Scientist: The target is GLOBOSA, a floral homeotic protein of flowering plants. Its site is a β-strand flanked by helices, and the binder is a 64-residue miniprotein.

Target sequence: MGRGKIEIKRIENSSNRQVTYSKRRNGILKKAKEISVLCDARVSVIIFASSGKMHEFSSTSLVDILDQYHKLTGRRLWDAKHENLDNEINKVKKDNDNMQIELRHLKGEDITSLNHRELMMLEDALDNGLTSIRNKQNDLLRMMRKKTQSMEEEQDQLNWQLRQLEIASMNRNMGEIGEVFHQRENEYQTQMPFAFRVQPMQPNLQERF

Starting binder: SRMAALLLVYLPSKGPVRPIVIIADDDGVTVKEGDDVDLDLVQAILERQEDYKNGIDPSRYPLN

Structure prediction before any mutation:
Amino acid sequence: MGRGKIEIKRIENSSNRQVTYSKRRNGILKKAKEISVLCDARVSVIIFASSGKMHEFSSTSLVDILDQYHKLTGRRLWDAKHENLDNEINKVKKDNDNMQIELRHLKGEDITSLNHRELMMLEDALDNGLTSIRNKQNDLLRMMRKKTQSMEEEQDQLNWQLRQLEIASMNRNMGEIGEVFHQRENEYQTQMPFAFRVQPMQPNLQERF
Amino acid sequence: SRMAALLLVYLPSKGPVRPIVIIADDDGVTVKEGDDVDLDLVQAILERQEDYKNGIDPSRYPLN
């Protein structure tokens, strides 16, 4: 801010009264042309009225003058941030519309206007997608078969255990010899078929299904 | 009545391009140059000029 002396110039008109926009505009444009010729200068002028009307003069390309400023100062006078934002918004809208069209094509809709090359590219995309889906389905089927096999193995184990308990009960009946064997069996029977089926070798039975 | 003008002057023997902003209203004419120039105003003028040349409504990027 403290940049030494600051000089504010006024462009003086031949009268101190109100001067029309046209007269001021033409004076500025004429002076810019004079400076361009007499001083061997490259000049660009942009004039806006409050109405929004624009007039311009450039002795060379405006872009070239802006590039010279950037090269010599390292600063840019012009930054198209707002135009860049509008362009980005429009690009996103166009991309979205194109994606909707591509989605319809993948569904087999609106494809009559596509040429051979476009149809081949579409077919390749569908083949890749179908392969991925089939791979996932095969993975799920493998998991389901493993689960089914595990359940069948557990059922077979439980059926075998039940059969062994039935055989033991039949042997106890066939071997019923006096009351002596009856006493020993009473202690054993309090634990027999149902307690054994849910007992300590099955810590997570309730998570099976 | 109100006018804004931007002049960009490049003198090859003097070095960098110099921006000059001229604001004219009912009270008179004010000239800013060098370090006194509001670069945000310069940028707004350049953006509006590009829009005007492309037929875009200047009110999208208000200068006023």

How do they meet?

Colleague: The binder's first strand pairs with target residues Arg42 to Phe48, while its helix covers target Ile46, Phe48, Met54, Leu77 and Trp78. All structures and binding effects here are computed, not measured, and may be mistaken.

Scientist: What happens with Ala5→Leu in the first strand, Asp26→Ser in a loop and Val29→Ala in the third strand?

Colleague: Predicted binding is greatly reduced. Ala5 rests against target Ile47 and Val29 against target Ile11, while Asp26 has no steady partner. Leucine may crowd the interface, but the mutant cannot be placed reliably, and no mutation can be singled out.

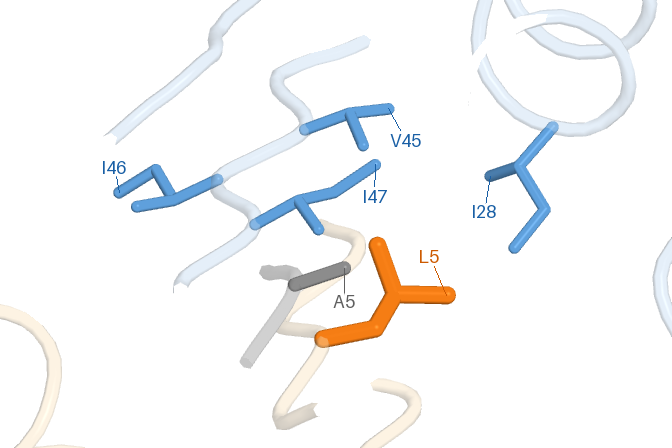
Ala5→Leu near target Ile28, Val45 and Ile47, with the old side chain gray, the new one orange and target residues blue. These views use one predicted model apiece and draw its polar contacts as dashes; the text follows the consensus of the predictions, so the two can differ.

Scientist: And Tyr52→Phe, in the helix?

Colleague: Predicted binding is essentially unchanged, so the start remains the running best. The ring keeps target Met54 but loses target Lys53, suggesting that the hydroxyl matters little.

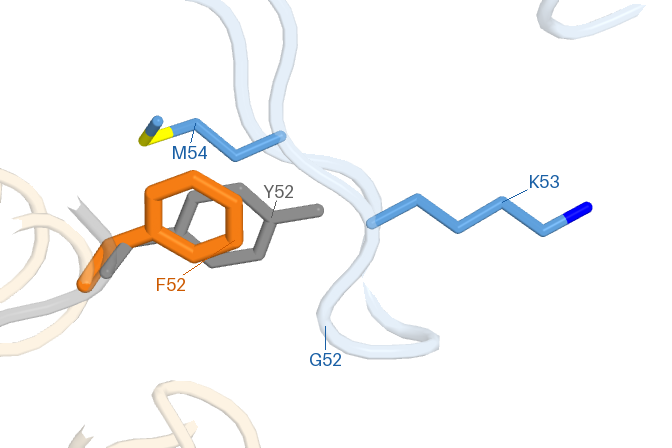
Tyr52→Phe beside target Gly52, Lys53 and Met54.

Scientist: What about Leu6→Val, Val9→Trp and Tyr10→Trp, all in the first strand?

Colleague: That mutant ranks worse. Originally, Leu6 and Tyr10 make backbone hydrogen bonds to target Ile46 and Arg42, and Val9 touches target Val43. Two bulky indoles may hinder strand pairing, though the new arrangement is uncertain.

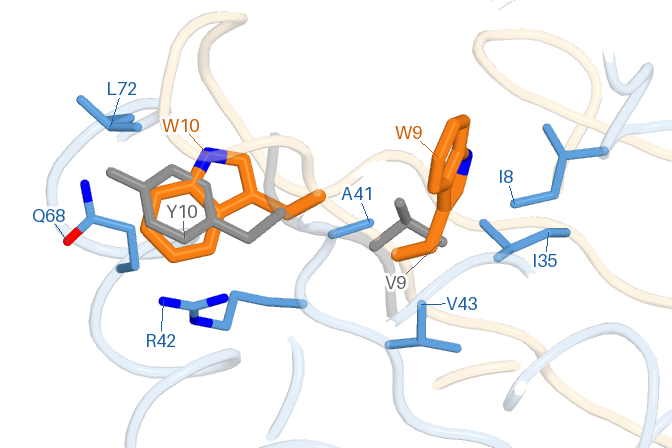
Val9→Trp and Tyr10→Trp near target Arg42, Val43 and Gln68.

Scientist: How does Val42→Glu in the helix fare?

Colleague: It is predicted to be very harmful. Valine sits against target Leu77, and with glutamate no dependable complex emerges. Burying a charge against leucine is probably costly.

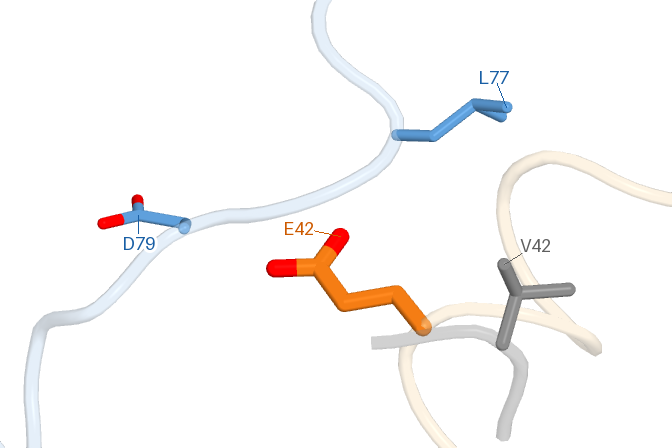
Val42→Glu laid onto the earlier design's pose, near target Leu77 and Asp79.

Scientist: And Ala4→Ile, where the first strand begins?

Colleague: Predicted binding is greatly improved, making this the running best. Both residues form the same backbone hydrogen bond with target Phe48, so the contacts don't explain the gain. Isoleucine's β-branched side chain favors strands and may steady the pairing.

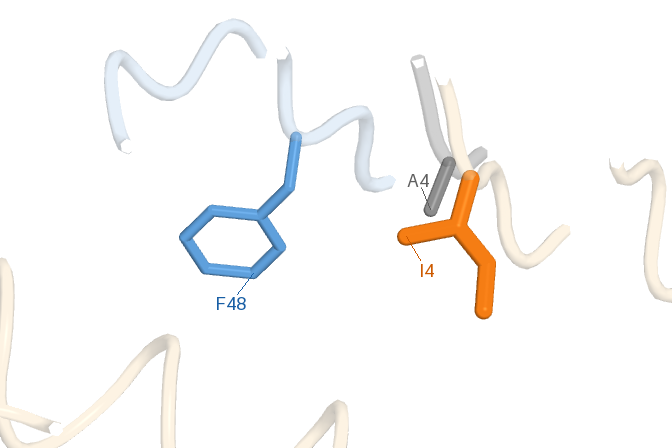
Ala4→Ile beside target Phe48.

Scientist: With Ile4 kept, what do Leu7→Phe, Tyr10→Leu and Asp26→Asn do?

Colleague: They give a better predicted binder, and all three carry forward. In the first strand, Phe7 keeps target Val45 and adds Ile28, while Leu10 keeps target Arg42 and Gln68 and adds Ile65. Position 26 still has no steady partner. The binder shifts, bringing its Pro19 onto target Tyr69 and taking its Leu11 off target Cys39 and Ala41. The new hydrophobic packing may help, but this mutant alone cannot apportion credit.

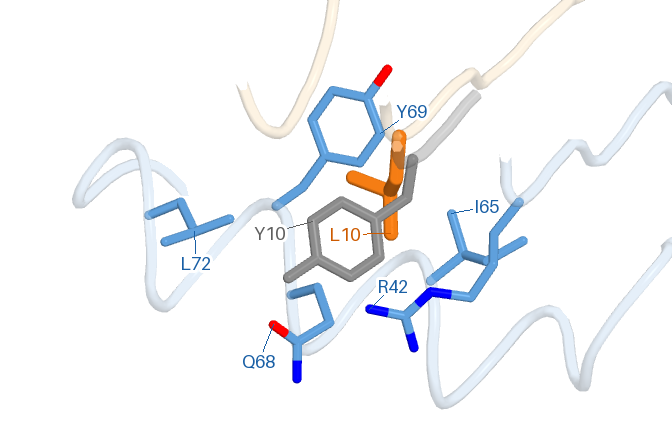
Tyr10→Leu among target Arg42, Ile65 and Gln68.

Scientist: What of Leu8→Lys, with Ala24→Ser in the second strand?

Colleague: The predicted effect is strongly negative. Leu8 pairs with the backbone of target Ser44 and nestles against target Ile65 and Leu77, whereas Ala24 now has no lasting contact. The mutant's placement is unclear, but a charge in that greasy patch is the likelier cause.

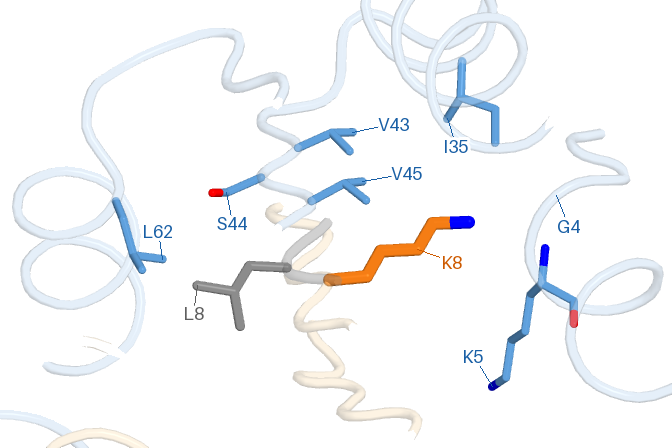
Leu8→Lys with target Val43, Ser44 and Val45.

Scientist: And Asp27→Pro in a loop, plus Thr30→Ile in the third strand?

Colleague: Predicted binding is reduced. Neither original residue steadily touches the target, nor does Ile30, while Pro27 gains a backbone hydrogen bond to target Arg24. The contacts leave the decline unexplained.

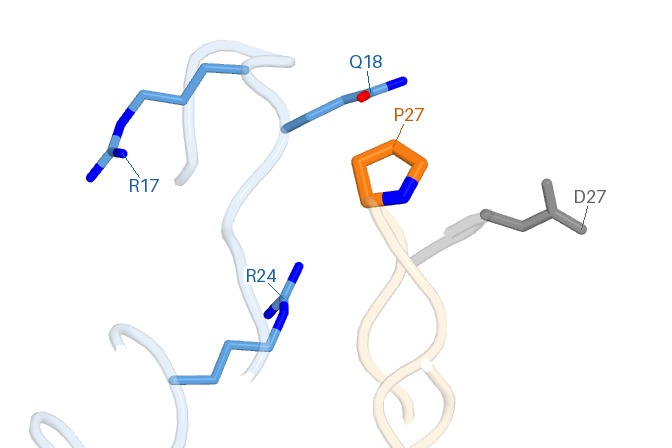
Asp27→Pro near target Arg17, Gln18 and Arg24, with the old binder laid onto the new pose.

Scientist: How about Met3→Phe near the amino terminus and Leu46→Lys in the helix?

Colleague: The pair ranks far worse. Position 3 keeps target Tyr21 but trades target Arg24 for Ile47. Position 46 keeps target Trp78 but exchanges target Leu66 and Leu77 for Leu62. Lysine plausibly suits those nonpolar neighbors poorly, though either mutation could contribute.

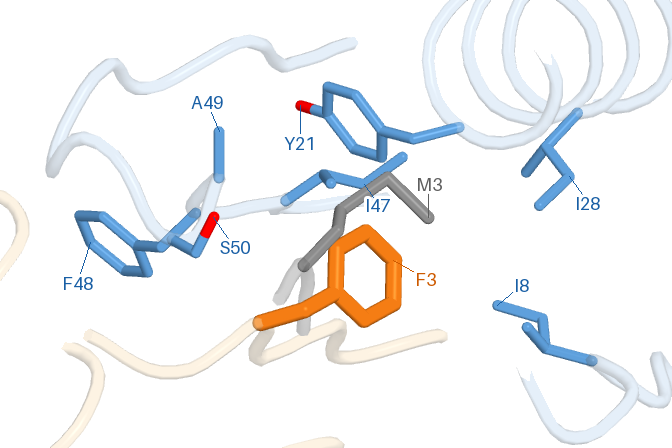
Met3→Phe near target Tyr21, Ile28 and Ile47.

Scientist: What comes of Ile4→Asp, Pro19→Trp in the second strand and Gln49→Leu in the helix?

Colleague: A much poorer predicted binder, with no trustworthy pose. In the running best, Ile4 now leans on target Phe48 besides bonding to its backbone, Pro19 meets target Tyr69, and Gln49 touches target Ile46 and Met54. Aspartate, charged and a poor strand former, is one suspect among three.

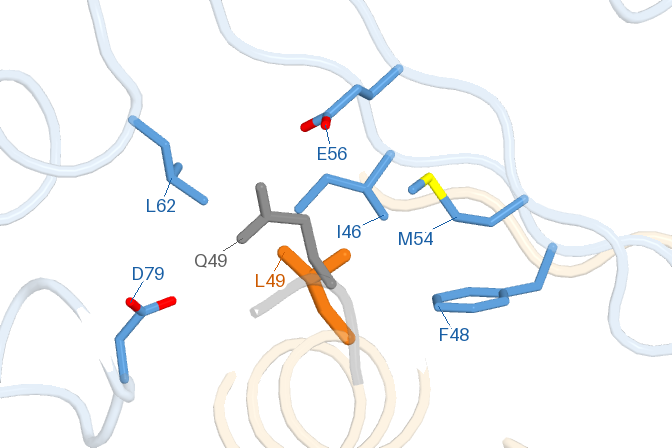
Gln49→Leu near target Ile46, Phe48, Met54 and Glu56.

Scientist: What does Leu10→Tyr, restoring the starting residue, do alone?

Colleague: It is predicted to be harmful. Tyrosine preserves the contacts with target Arg42 and Gln68 but loses target Ile65, and a new salt bridge from binder Asp40 to target Arg75 does not compensate. This isolates a preference for leucine, probably through its fit against that isoleucine.

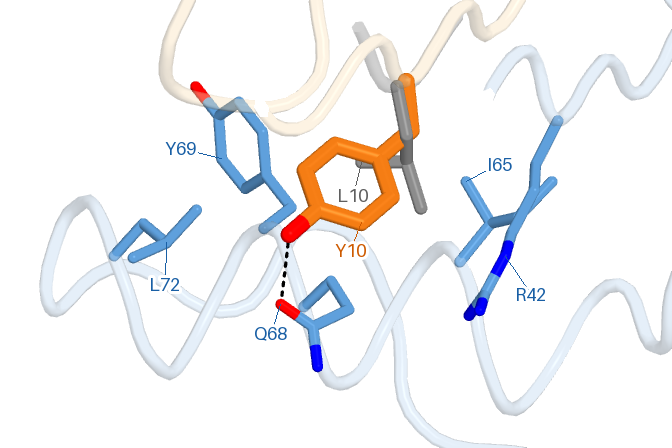
Leu10→Tyr among target Arg42, Ile65 and Gln68.

Scientist: And Leu46→Gln by itself?

Colleague: Predicted binding is sharply reduced. Glutamine hydrogen-bonds to target Trp78 and reaches target Leu62 but, like lysine, gives up target Leu66 and Leu77. Both results suggest that this position needs a hydrophobic side chain.

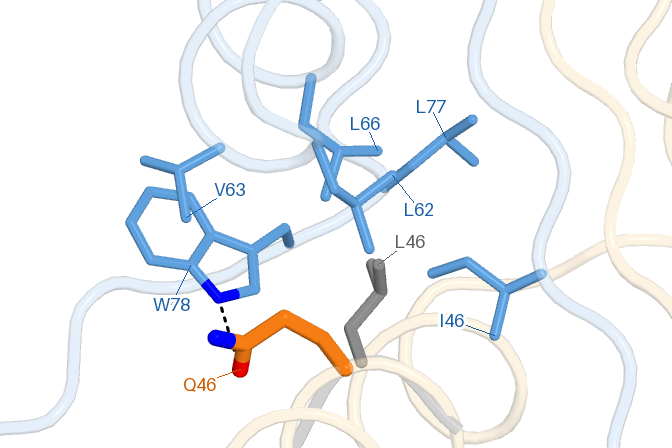
Leu46→Gln among target Leu62, Leu66, Leu77 and Trp78.

Scientist: What about Pro12→Ile in a loop, Asp25→Lys in the second strand and Glu47→Gln in the helix?

Colleague: That mutant ranks far worse and has no clear docking arrangement. Pro12 lies against target Asp40 and Ala41, Asp25 has no stable partner, and Glu47 only grazes target Trp78. Losing proline's rigidity just past the paired strand might matter, but the cause is unresolved.

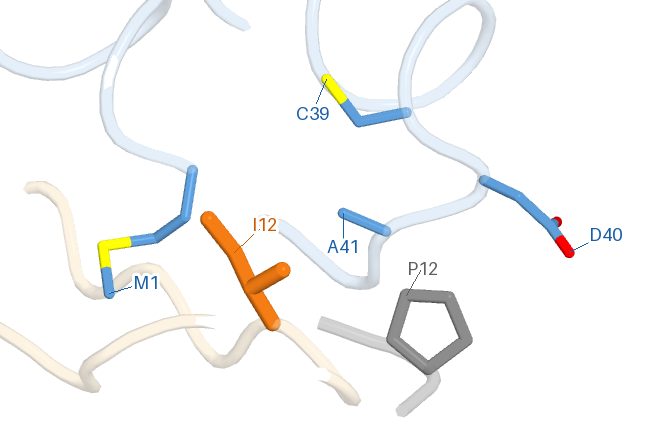
Pro12→Ile laid onto the earlier design's pose, near target Cys39, Asp40 and Ala41.

Scientist: And Phe7→Leu with Glu47→His?

Colleague: The predicted effect is positive, and this becomes the running best. Leu7 retains target Ile28 and Val45, so those contacts need no ring. His47 settles against target Trp78, which glutamate only brushes, and binder Leu11 regains target Cys39. Imidazole against indole is a plausible benefit, although neither mutation is isolated.

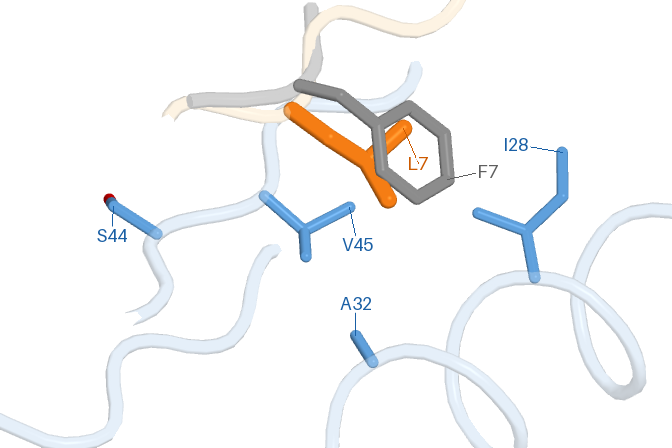
Phe7→Leu near target Ile28, Ala32 and Val45.

Scientist: How do Val9→Leu and Leu10→Ile fare, with Val31→Thr in the third strand?

Colleague: They are predicted to be very harmful. Position 9 leaves target Val43 for target Ser44, Ile65 and Leu77, previously the partners of binder Leu8. Position 10 moves from target Arg42, Ile65 and Gln68 to Ile35 and Val43, while position 31 stays out of contact. The strand appears to slip by one residue, and binder Leu6 loses its backbone bond to target Ile46.

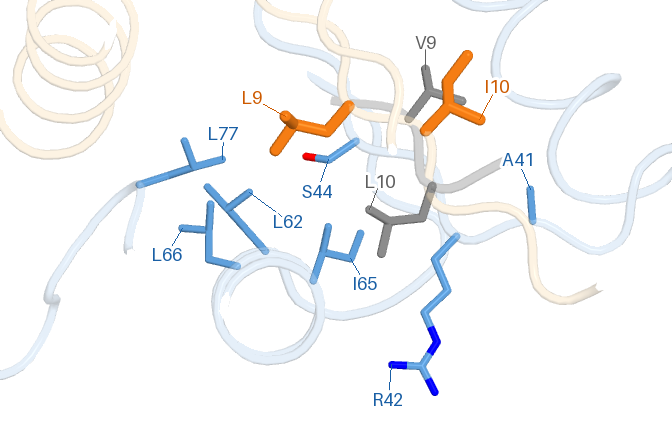
Val9→Leu and Leu10→Ile near target Arg42, Ser44, Ile65 and Leu77.

Scientist: And Leu6→Val and Val9→Glu, with Val37→Tyr in a loop?

Colleague: Predicted binding is greatly reduced. Val6 keeps the backbone bond to target Ile46, but Glu9 merely skims target Val43, where valine fits closely, and position 37 loses its backbone hydrogen bond to target Arg75. Binder Leu7 and Leu8 also lose target Ile28 and Leu77, respectively. The charge may loosen the strand, though the other mutations could share the blame.

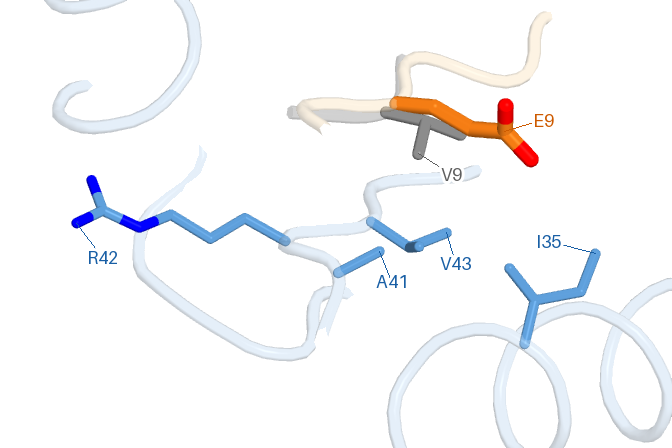
Val9→Glu near target Ile35, Arg42 and Val43.

Scientist: Which design ranks highest overall?

Colleague: The one carrying Ala4→Ile, Tyr10→Leu, Asp26→Asn and Glu47→His, with position 7 back at leucine. It is a far better predicted binder than the start, with a confidently modelled interface.

Its sequence: SRMIALLLVLLPSKGPVRPIVIIADNDGVTVKEGDDVDLDLVQAILHRQEDYKNGIDPSRYPLN

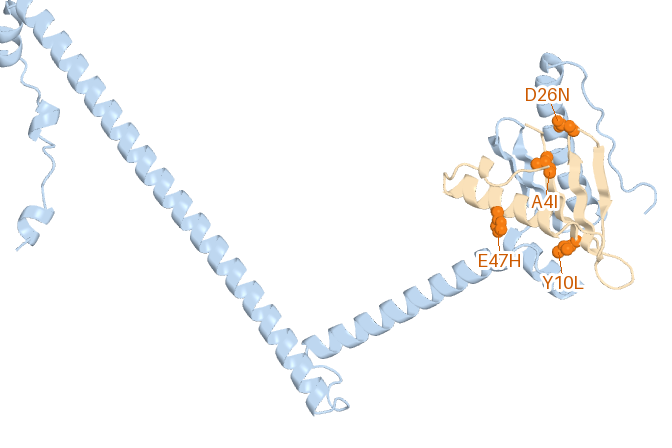
The whole final complex, with the target pale blue, the binder pale orange and side chains that differ from the start as orange spheres.

Scientist: So what does this target want from a binder?

Colleague: The predictions favor a hydrophobic strand paired in register with target Arg42 to Phe48. That means binder Ile4 beside target Phe48, Leu7 on target Ile28 and Val45, Val9 on target Val43, and Leu8 and Leu10 against target Ile65. In the helix, they favor nonpolar Val42 and Leu46 at the patch formed by target Leu77 and Trp78, possibly aided by His47, while binder position 52 accepts tyrosine or phenylalanine.

They disfavor charged or polar replacements at those nonpolar helix positions, even when a hydrogen bond is gained. Less certainly, because those mutations come in groups, they also disfavor charges along the paired strand and extra bulk at binder positions 5 and 9.